The target was the WYL domain-containing protein from Malonomonas rubra.

Target sequence: MNFTELISQAGRQRRTVRLTFRGKVDEQQVESAELEPYNTREFGGKVSLFCLDVERCVCLNVDLASIIDAEITNHSFKPRFPVAF

Starting minibinder sequence: SSERDREIAKRIAREILEYIEDNEKIIDVLREAAEHVEKFGKEDVENLIKILLYLLKKKKDKDVRRQIRNLLVIAGFYNGPFYDEVEEILRKN

A model of the two together, with the target as the first chain:
Amino acid sequence: MNFTELISQAGRQRRTVRLTFRGKVDEQQVESAELEPYNTREFGGKVSLFCLDVERCVCLNVDLASIIDAEITNHSFKPRFPVAF
Amino acid sequence: SSERDREIAKRIAREILEYIEDNEKIIDVLREAAEHVEKFGKEDVENLIKILLYLLKKKKDKDVRRQIRNLLVIAGFYNGPFYDEVEEILRKN
């Protein structure tokens, strides 16, 4: 499933995304987080999402290929970085 | 932007090392760096990453470590040649 357009739309609308994705260390571990999405870029054939985990207050680079599900939330965010979708 | 950005990068590198024993001040410098690192030149980013790796191995305070890791994430994302190196640093530390 291609979540790129949904995530880009959320970023442009300044809405957070509830993301379900596979962990980097243990790929069988499924993680869920509410994220502020900022930008995507391609690195060596992989597309990476730069975002901020709102609950942990940490920046993340998430591989789009690891995403299982994405939903735009009804929560707004005030960007800390340029939203550049 | 390149001359001013270079001066900012040099000052930030200097202040990180100067405030290495002051957790509150170093966090403020790391936050400032995060706001500017997308504009830094390749040489300045390379130097910053080396300093941040050193800090990540030295500093134990969880709030300082979180700011170092946040800055590394941003630096790697906006400076593509360093993306894989940064992700490896984050995985190992």

Every structure and binding outcome described here was predicted by computation, and none was measured.

The first step made the substitutions N70→M and E87→Y in the starting design, the initial parent, and the result was predicted to bind much more weakly. Binder N70, on helix 4, had lain against target V58 and C59 and hydrogen-bonded to the C59 backbone. Binder E87, on helix 5, had formed a salt bridge with target K24 and a hydrogen bond with N61. The variant could not be placed reliably, perhaps because it gave up these polar links.

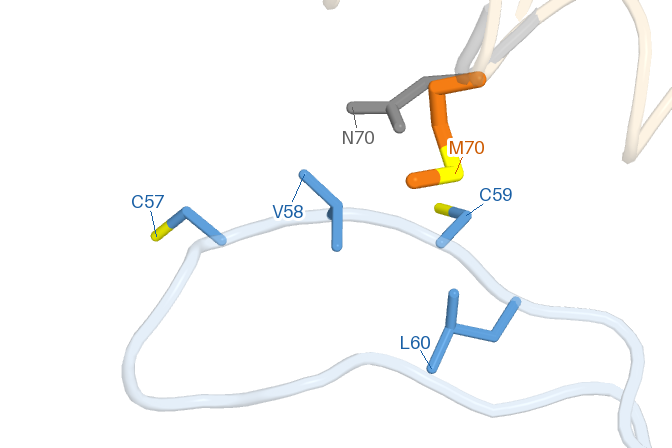
N70→M near target V58 and C59, overlaid on the parent's pose, with the old side chain gray, the new one orange and target residues blue. Only one of the repeated predictions is pictured each time, with dashes for its possible hydrogen bonds; only those that persist from model to model count as bonds in the text.

The second step combined V73→S, I74→K, Y78→R and Y83→F, and predicted binding fell sharply. On helix 4, binder V73 and I74 had together covered target F50, C59, L60 and F81, while Y78 met target R41 and F50. On helix 5, Y83 had hydrogen-bonded to target S48. No dependable pose emerged. Polar and charged groups probably suited the hydrophobic patch poorly, though the missing Y83 hydroxyl may also have mattered.

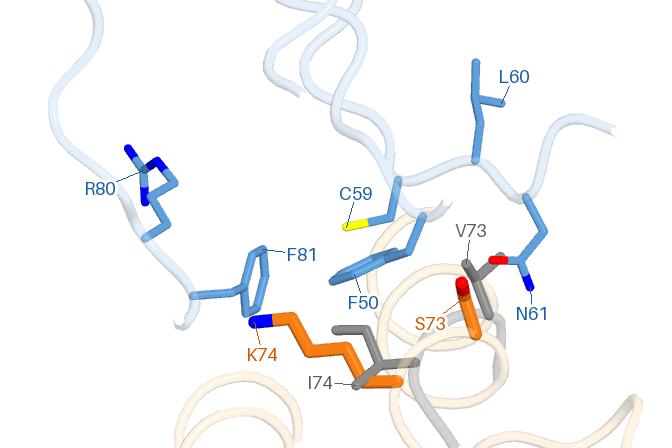
V73→S and I74→K, overlaid on the parent's pose, beside target F50, C59, L60 and F81.

With N70→R, V73→A, Y78→M and Y83→F, the third step also gave a design predicted to bind far more weakly. Its position on the target was uncertain. Alanine offered less surface than valine to target F50, C59 and L60, and phenylalanine could not keep the hydrogen bond to target S48, but no single cause could be separated out. The starting design remained the parent.

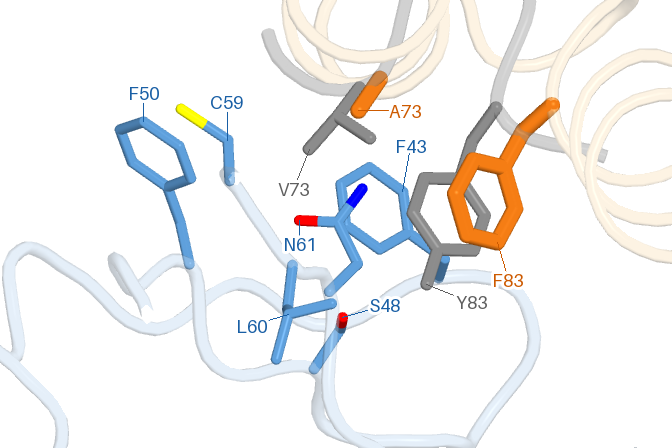
Y83→F and V73→A on the parent's pose, with target F43, S48, F50 and L60.

The fourth step introduced N23→D and E38→Y, both on helix 2, and the design was predicted to bind much more tightly. Binder E38 had only grazed target P82, whereas Y38 rested against both F81 and P82 in that loop. An aromatic ring is a natural partner for phenylalanine and proline, making this the likelier source of the gain, although it was not tested alone. Binder position 23 had no lasting target contact in either form. The design became the parent, even though binder N70 lost its packing against target C59 and binder E87 its hydrogen bond to target N61.

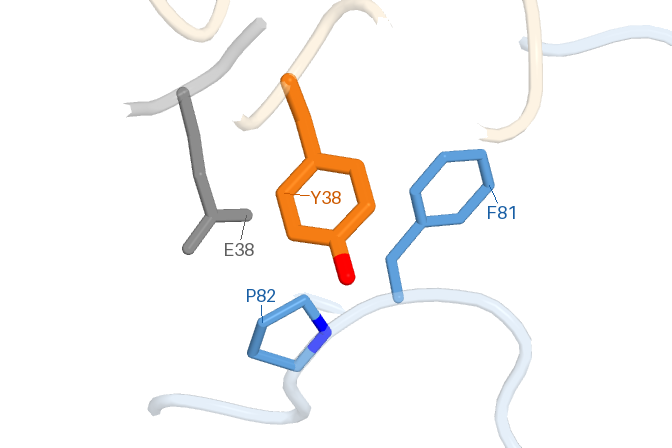
E38→Y beside target F81 and P82.

A34→G and Y38→W, in the fifth step, weakened predicted binding. Binder W38 reached target F81 and P82 just as tyrosine had, and position 34 still only brushed F81, so the contacts did not explain the decline. Glycine may have destabilized helix 2, or the larger ring may have fitted less well. Neither was kept.

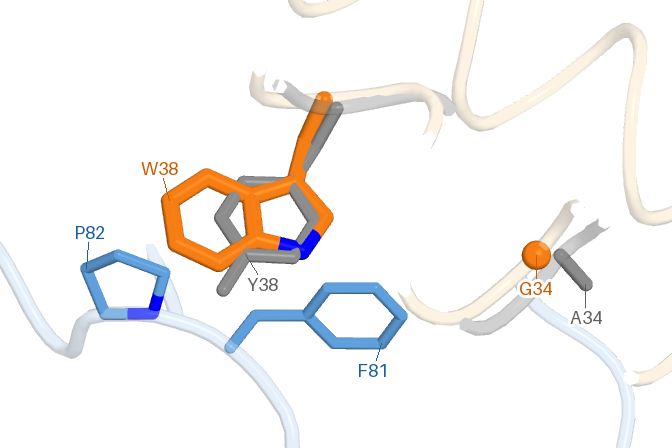
Y38→W and A34→G next to target F81 and P82.

The sixth step paired Y78→L with Y83→W and was predicted to bind much more weakly than the parent. Binder Y78 had leaned on target F50, while Y83 had sat against target F43 and N61 and hydrogen-bonded to S48. The variant found no convincing pose. Leucine removed one aromatic ring, and tryptophan enlarged the other while removing its hydroxyl; either could have spoiled the fit.

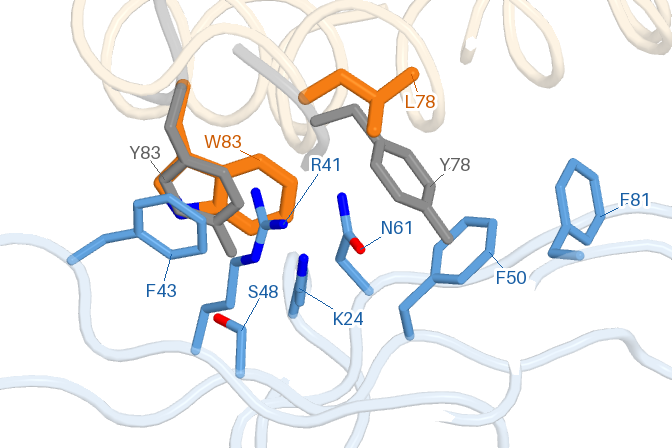
Y83→W and Y78→L, overlaid on the parent's pose, among target F43, S48, F50 and N61.

In the seventh step, Y78→R and G80→E brought a large loss in predicted affinity. The parent's Y78 had contacted target F50, and its G80, on helix 5, had lightly touched target F43. With no trustworthy pose, the new contacts were unknown. Arginine may have been a poor partner for target F50, particularly with the target's positive R41 nearby, and glutamate added bulk and charge where there had been no side chain.

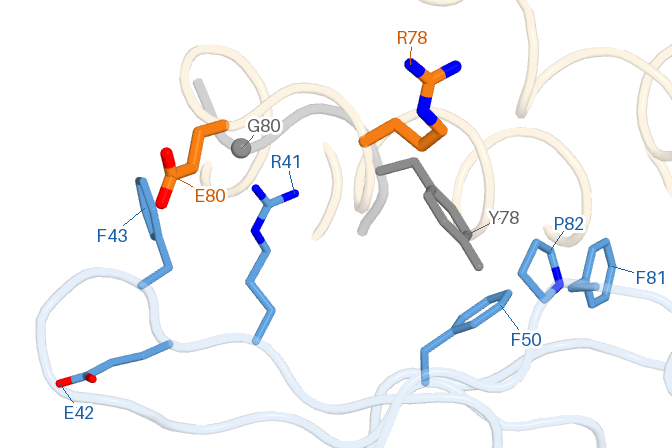
Y78→R and G80→E with target R41, E42, F43 and F50.

The eighth step, V73→R with Y83→N, produced a design expected to bind far more weakly. Binder R73 kept the backbone hydrogen bond to target N61 and added a bond to the C59 backbone, but lost valine's packing against C59 and L60. Binder N83 no longer held target F43, S48 or N61, and binder F77 also lost contact with F43. The added hydrogen bond apparently could not make up for these losses, and the parent stayed.

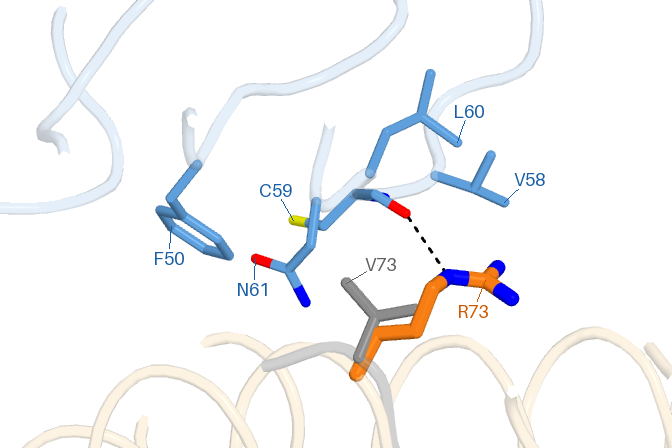
V73→R beside target C59, L60 and N61.

V73→T and R91→Y came together in the ninth step, and the design was predicted to bind more tightly. Threonine, branched like valine and similar in size, preserved the packing against target C59 and L60 and the backbone hydrogen bond to N61. On helix 5, binder R91 had made no stable contact, but Y91 reached V25 in a target loop. That added hydrophobic contact plausibly helped, though the two substitutions were not separated. Both passed into the new parent.

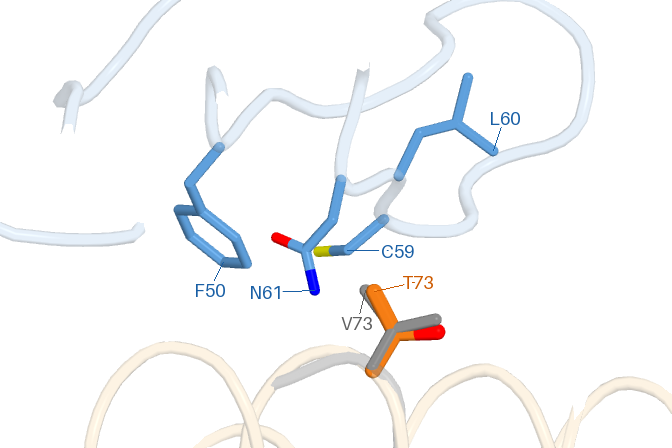
V73→T beside target F50, C59, L60 and N61.

The tenth step tried Y38→R and Y83→D, and modelled binding became much weaker. Binder Y38 had covered target F81 and P82, and binder Y83 had engaged target F43, S48 and N61. No reliable complex was obtained, possibly because charged side chains replaced aromatic packing at two separate parts of the interface.

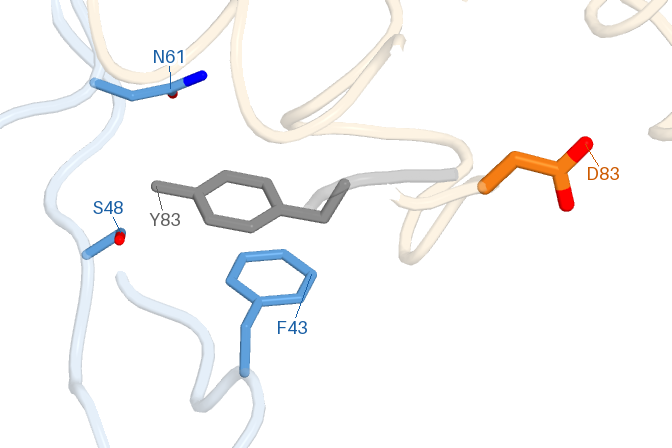
Y83→D on the parent's pose, facing target F43, S48 and N61.

The eleventh step made N70→Q, I74→A, F77→L and Y83→K, with a steep drop in predicted affinity. Binder F77 had spread across target N39, T40, R41, F43, F50 and N61, with a backbone hydrogen bond to R41, and binder I74 had bridged target F50, C59 and F81. The variant had no well-defined pose. Shrinking both residues may have hollowed out the center of the interface, but the other substitutions could have contributed as well.

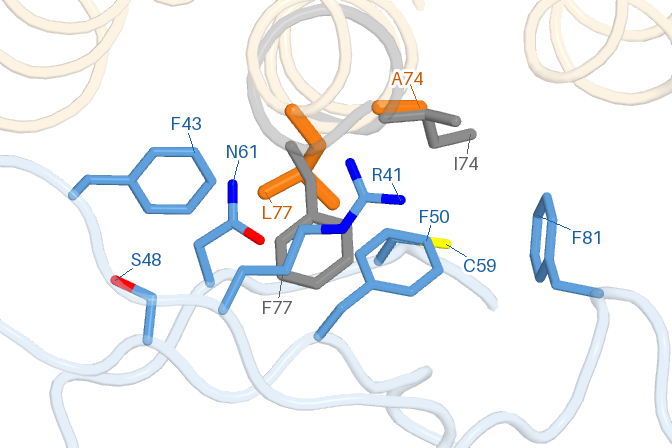
F77→L and I74→A, overlaid on the parent's pose, with target R41, F43, F50, C59 and F81.

After Y38→V and Y78→F in the twelfth step, the design was predicted to bind much more weakly. Binder V38 still touched target F81 but no longer reached P82. Binder F78 kept target F50 and gained F81, and binder E87 regained its hydrogen bond to target N61. These additions did not rescue the design, suggesting that coverage of target P82, a tyrosine hydroxyl, or both mattered more.

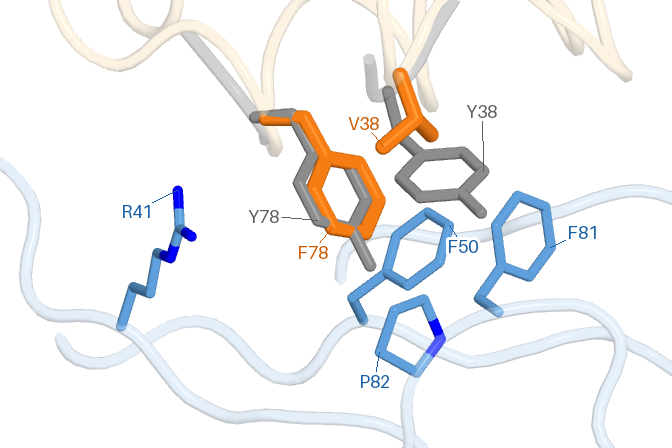
Y78→F and Y38→V near target R41, F50, F81 and P82.

The thirteenth step brought A34→D, Y38→F, N70→Q and Y78→F, and computed binding was far weaker. Both phenylalanines retained the packing of the tyrosines they replaced, and binder D34 only skimmed target F81, as alanine had. Binder Q70 stayed against target V58 but lost the hydrogen bond to the C59 backbone. Binder R66 came away from target V58, while E87 recovered its bond to target N61. Glutamine may have been too long for the backbone bond, although the missing hydroxyls or the new charge near target F81 could also have been costly.

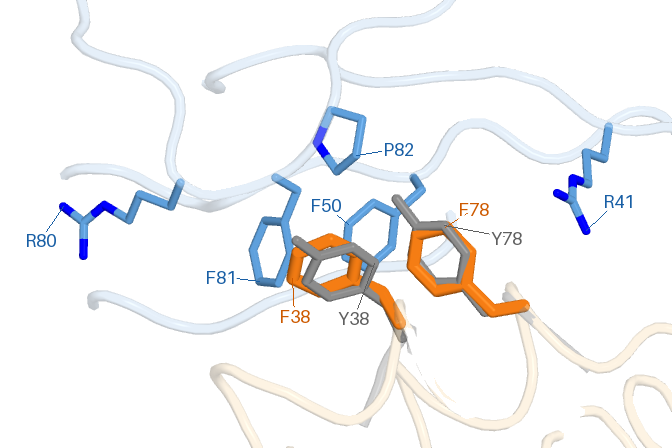
Y78→F and Y38→F with target F50, F81 and P82.

Y38→R, I74→S, Y78→F and E87→M made up the fourteenth step, which was predicted to bind much more weakly. Binder Y38 and I74 had both packed against target F81, Y78 against target F50, and E87 had paired with target K24. The variant's placement was unresolved. A more polar face toward the hydrophobic patch and the removal of the salt bridge's acid were both plausible causes.

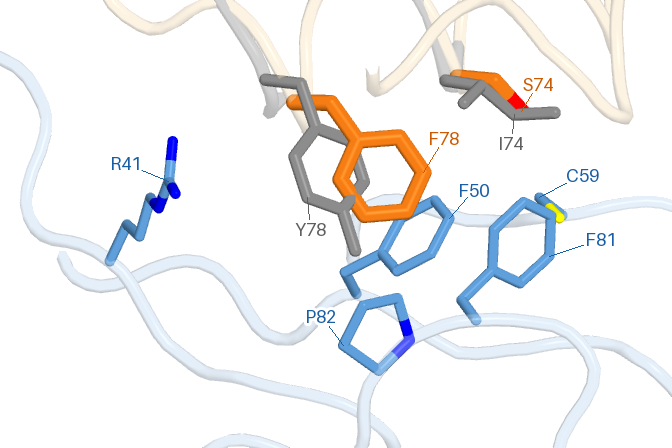
I74→S and Y78→F on the parent's pose, near target F50, C59 and F81.

For the fifteenth step, N70→W and Y78→E, the prediction was again much weaker binding. No credible pose showed where the new side chains went. Tryptophan was probably too bulky to copy asparagine's approach to target V58 and the C59 backbone, and glutamate offered little to target F50 in place of a ring. The design from the ninth step remained the parent.

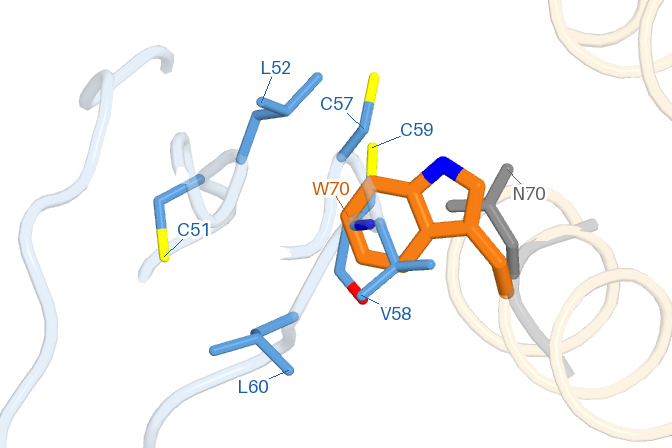
N70→W, overlaid on the parent's pose, beside target C57, V58, C59 and L60.

The sixteenth step combined V45→T, K59→A, N79→E and P81→A, and the design was predicted to bind more tightly. Binder position 45 lay on helix 3, positions 59 and 79 in loops, and position 81 on helix 5; none held a steady target contact before or after. Elsewhere, binder Y78 gained a backbone hydrogen bond to target R41, and binder Y91 added packing against target K24. The effect therefore seemed indirect. Replacing proline might have let helix 5 settle differently, but no substitution was isolated, and all four were kept.

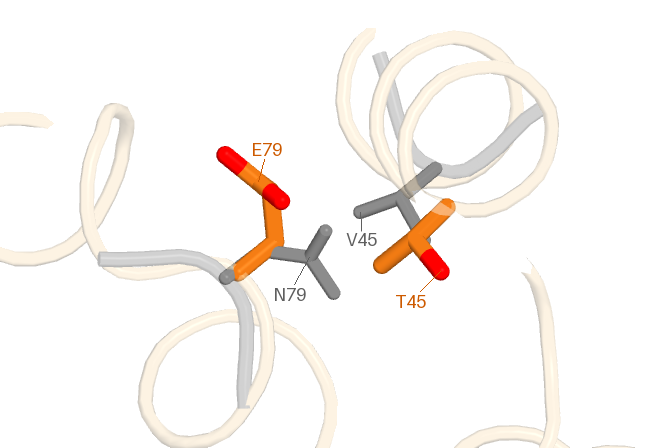
N79→E and V45→T in the binder, with no target residue near enough to be drawn.

That design was the best overall and was predicted to bind much more tightly than the start. It carried N23→D, E38→Y, V45→T, K59→A, V73→T, N79→E, P81→A and R91→Y.

Final minibinder sequence: SSERDREIAKRIAREILEYIEDDEKIIDVLREAAEHVYKFGKEDTENLIKILLYLLKKAKDKDVRRQIRNLLTIAGFYEGAFYDEVEEILYKN

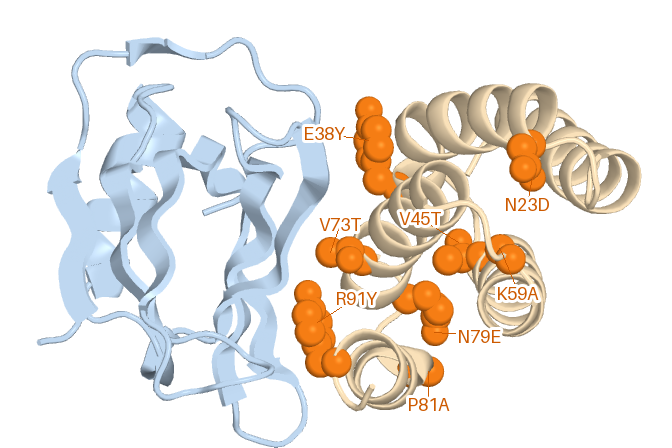
The whole final complex, with the target pale blue, the binder pale orange and side chains that differ from the start as orange spheres.

The predictions favored a binder that laid helix 4 across the target's strands, with aromatic F77 near target F43 and F50, hydrophobic I74 against target F50, C59 and F81, and a compact branched residue, threonine or valine, at position 73. Polar links surrounded this core: binder N70 to the target C59 backbone, binder Y83 to target S48, and binder E87 to target K24. Binder R66 met target V58 and the R56 backbone, despite the nearby like charge. Tyrosine was preferred at binder positions 78 and 83, and gains accompanied new tyrosines reaching the target's loops, from position 38 to F81 and P82 and from position 91 to K24 and V25.

The predictions disfavored designs that put charge into the hydrophobic core, shrank its side chains, lengthened binder N70, or replaced binder Y38, Y78 or Y83, even with other aromatics. Because every step changed several residues, these preferences rested on combinations. Overall, the predictions favored preserving the shape of the core and extending aromatic contact at its edges.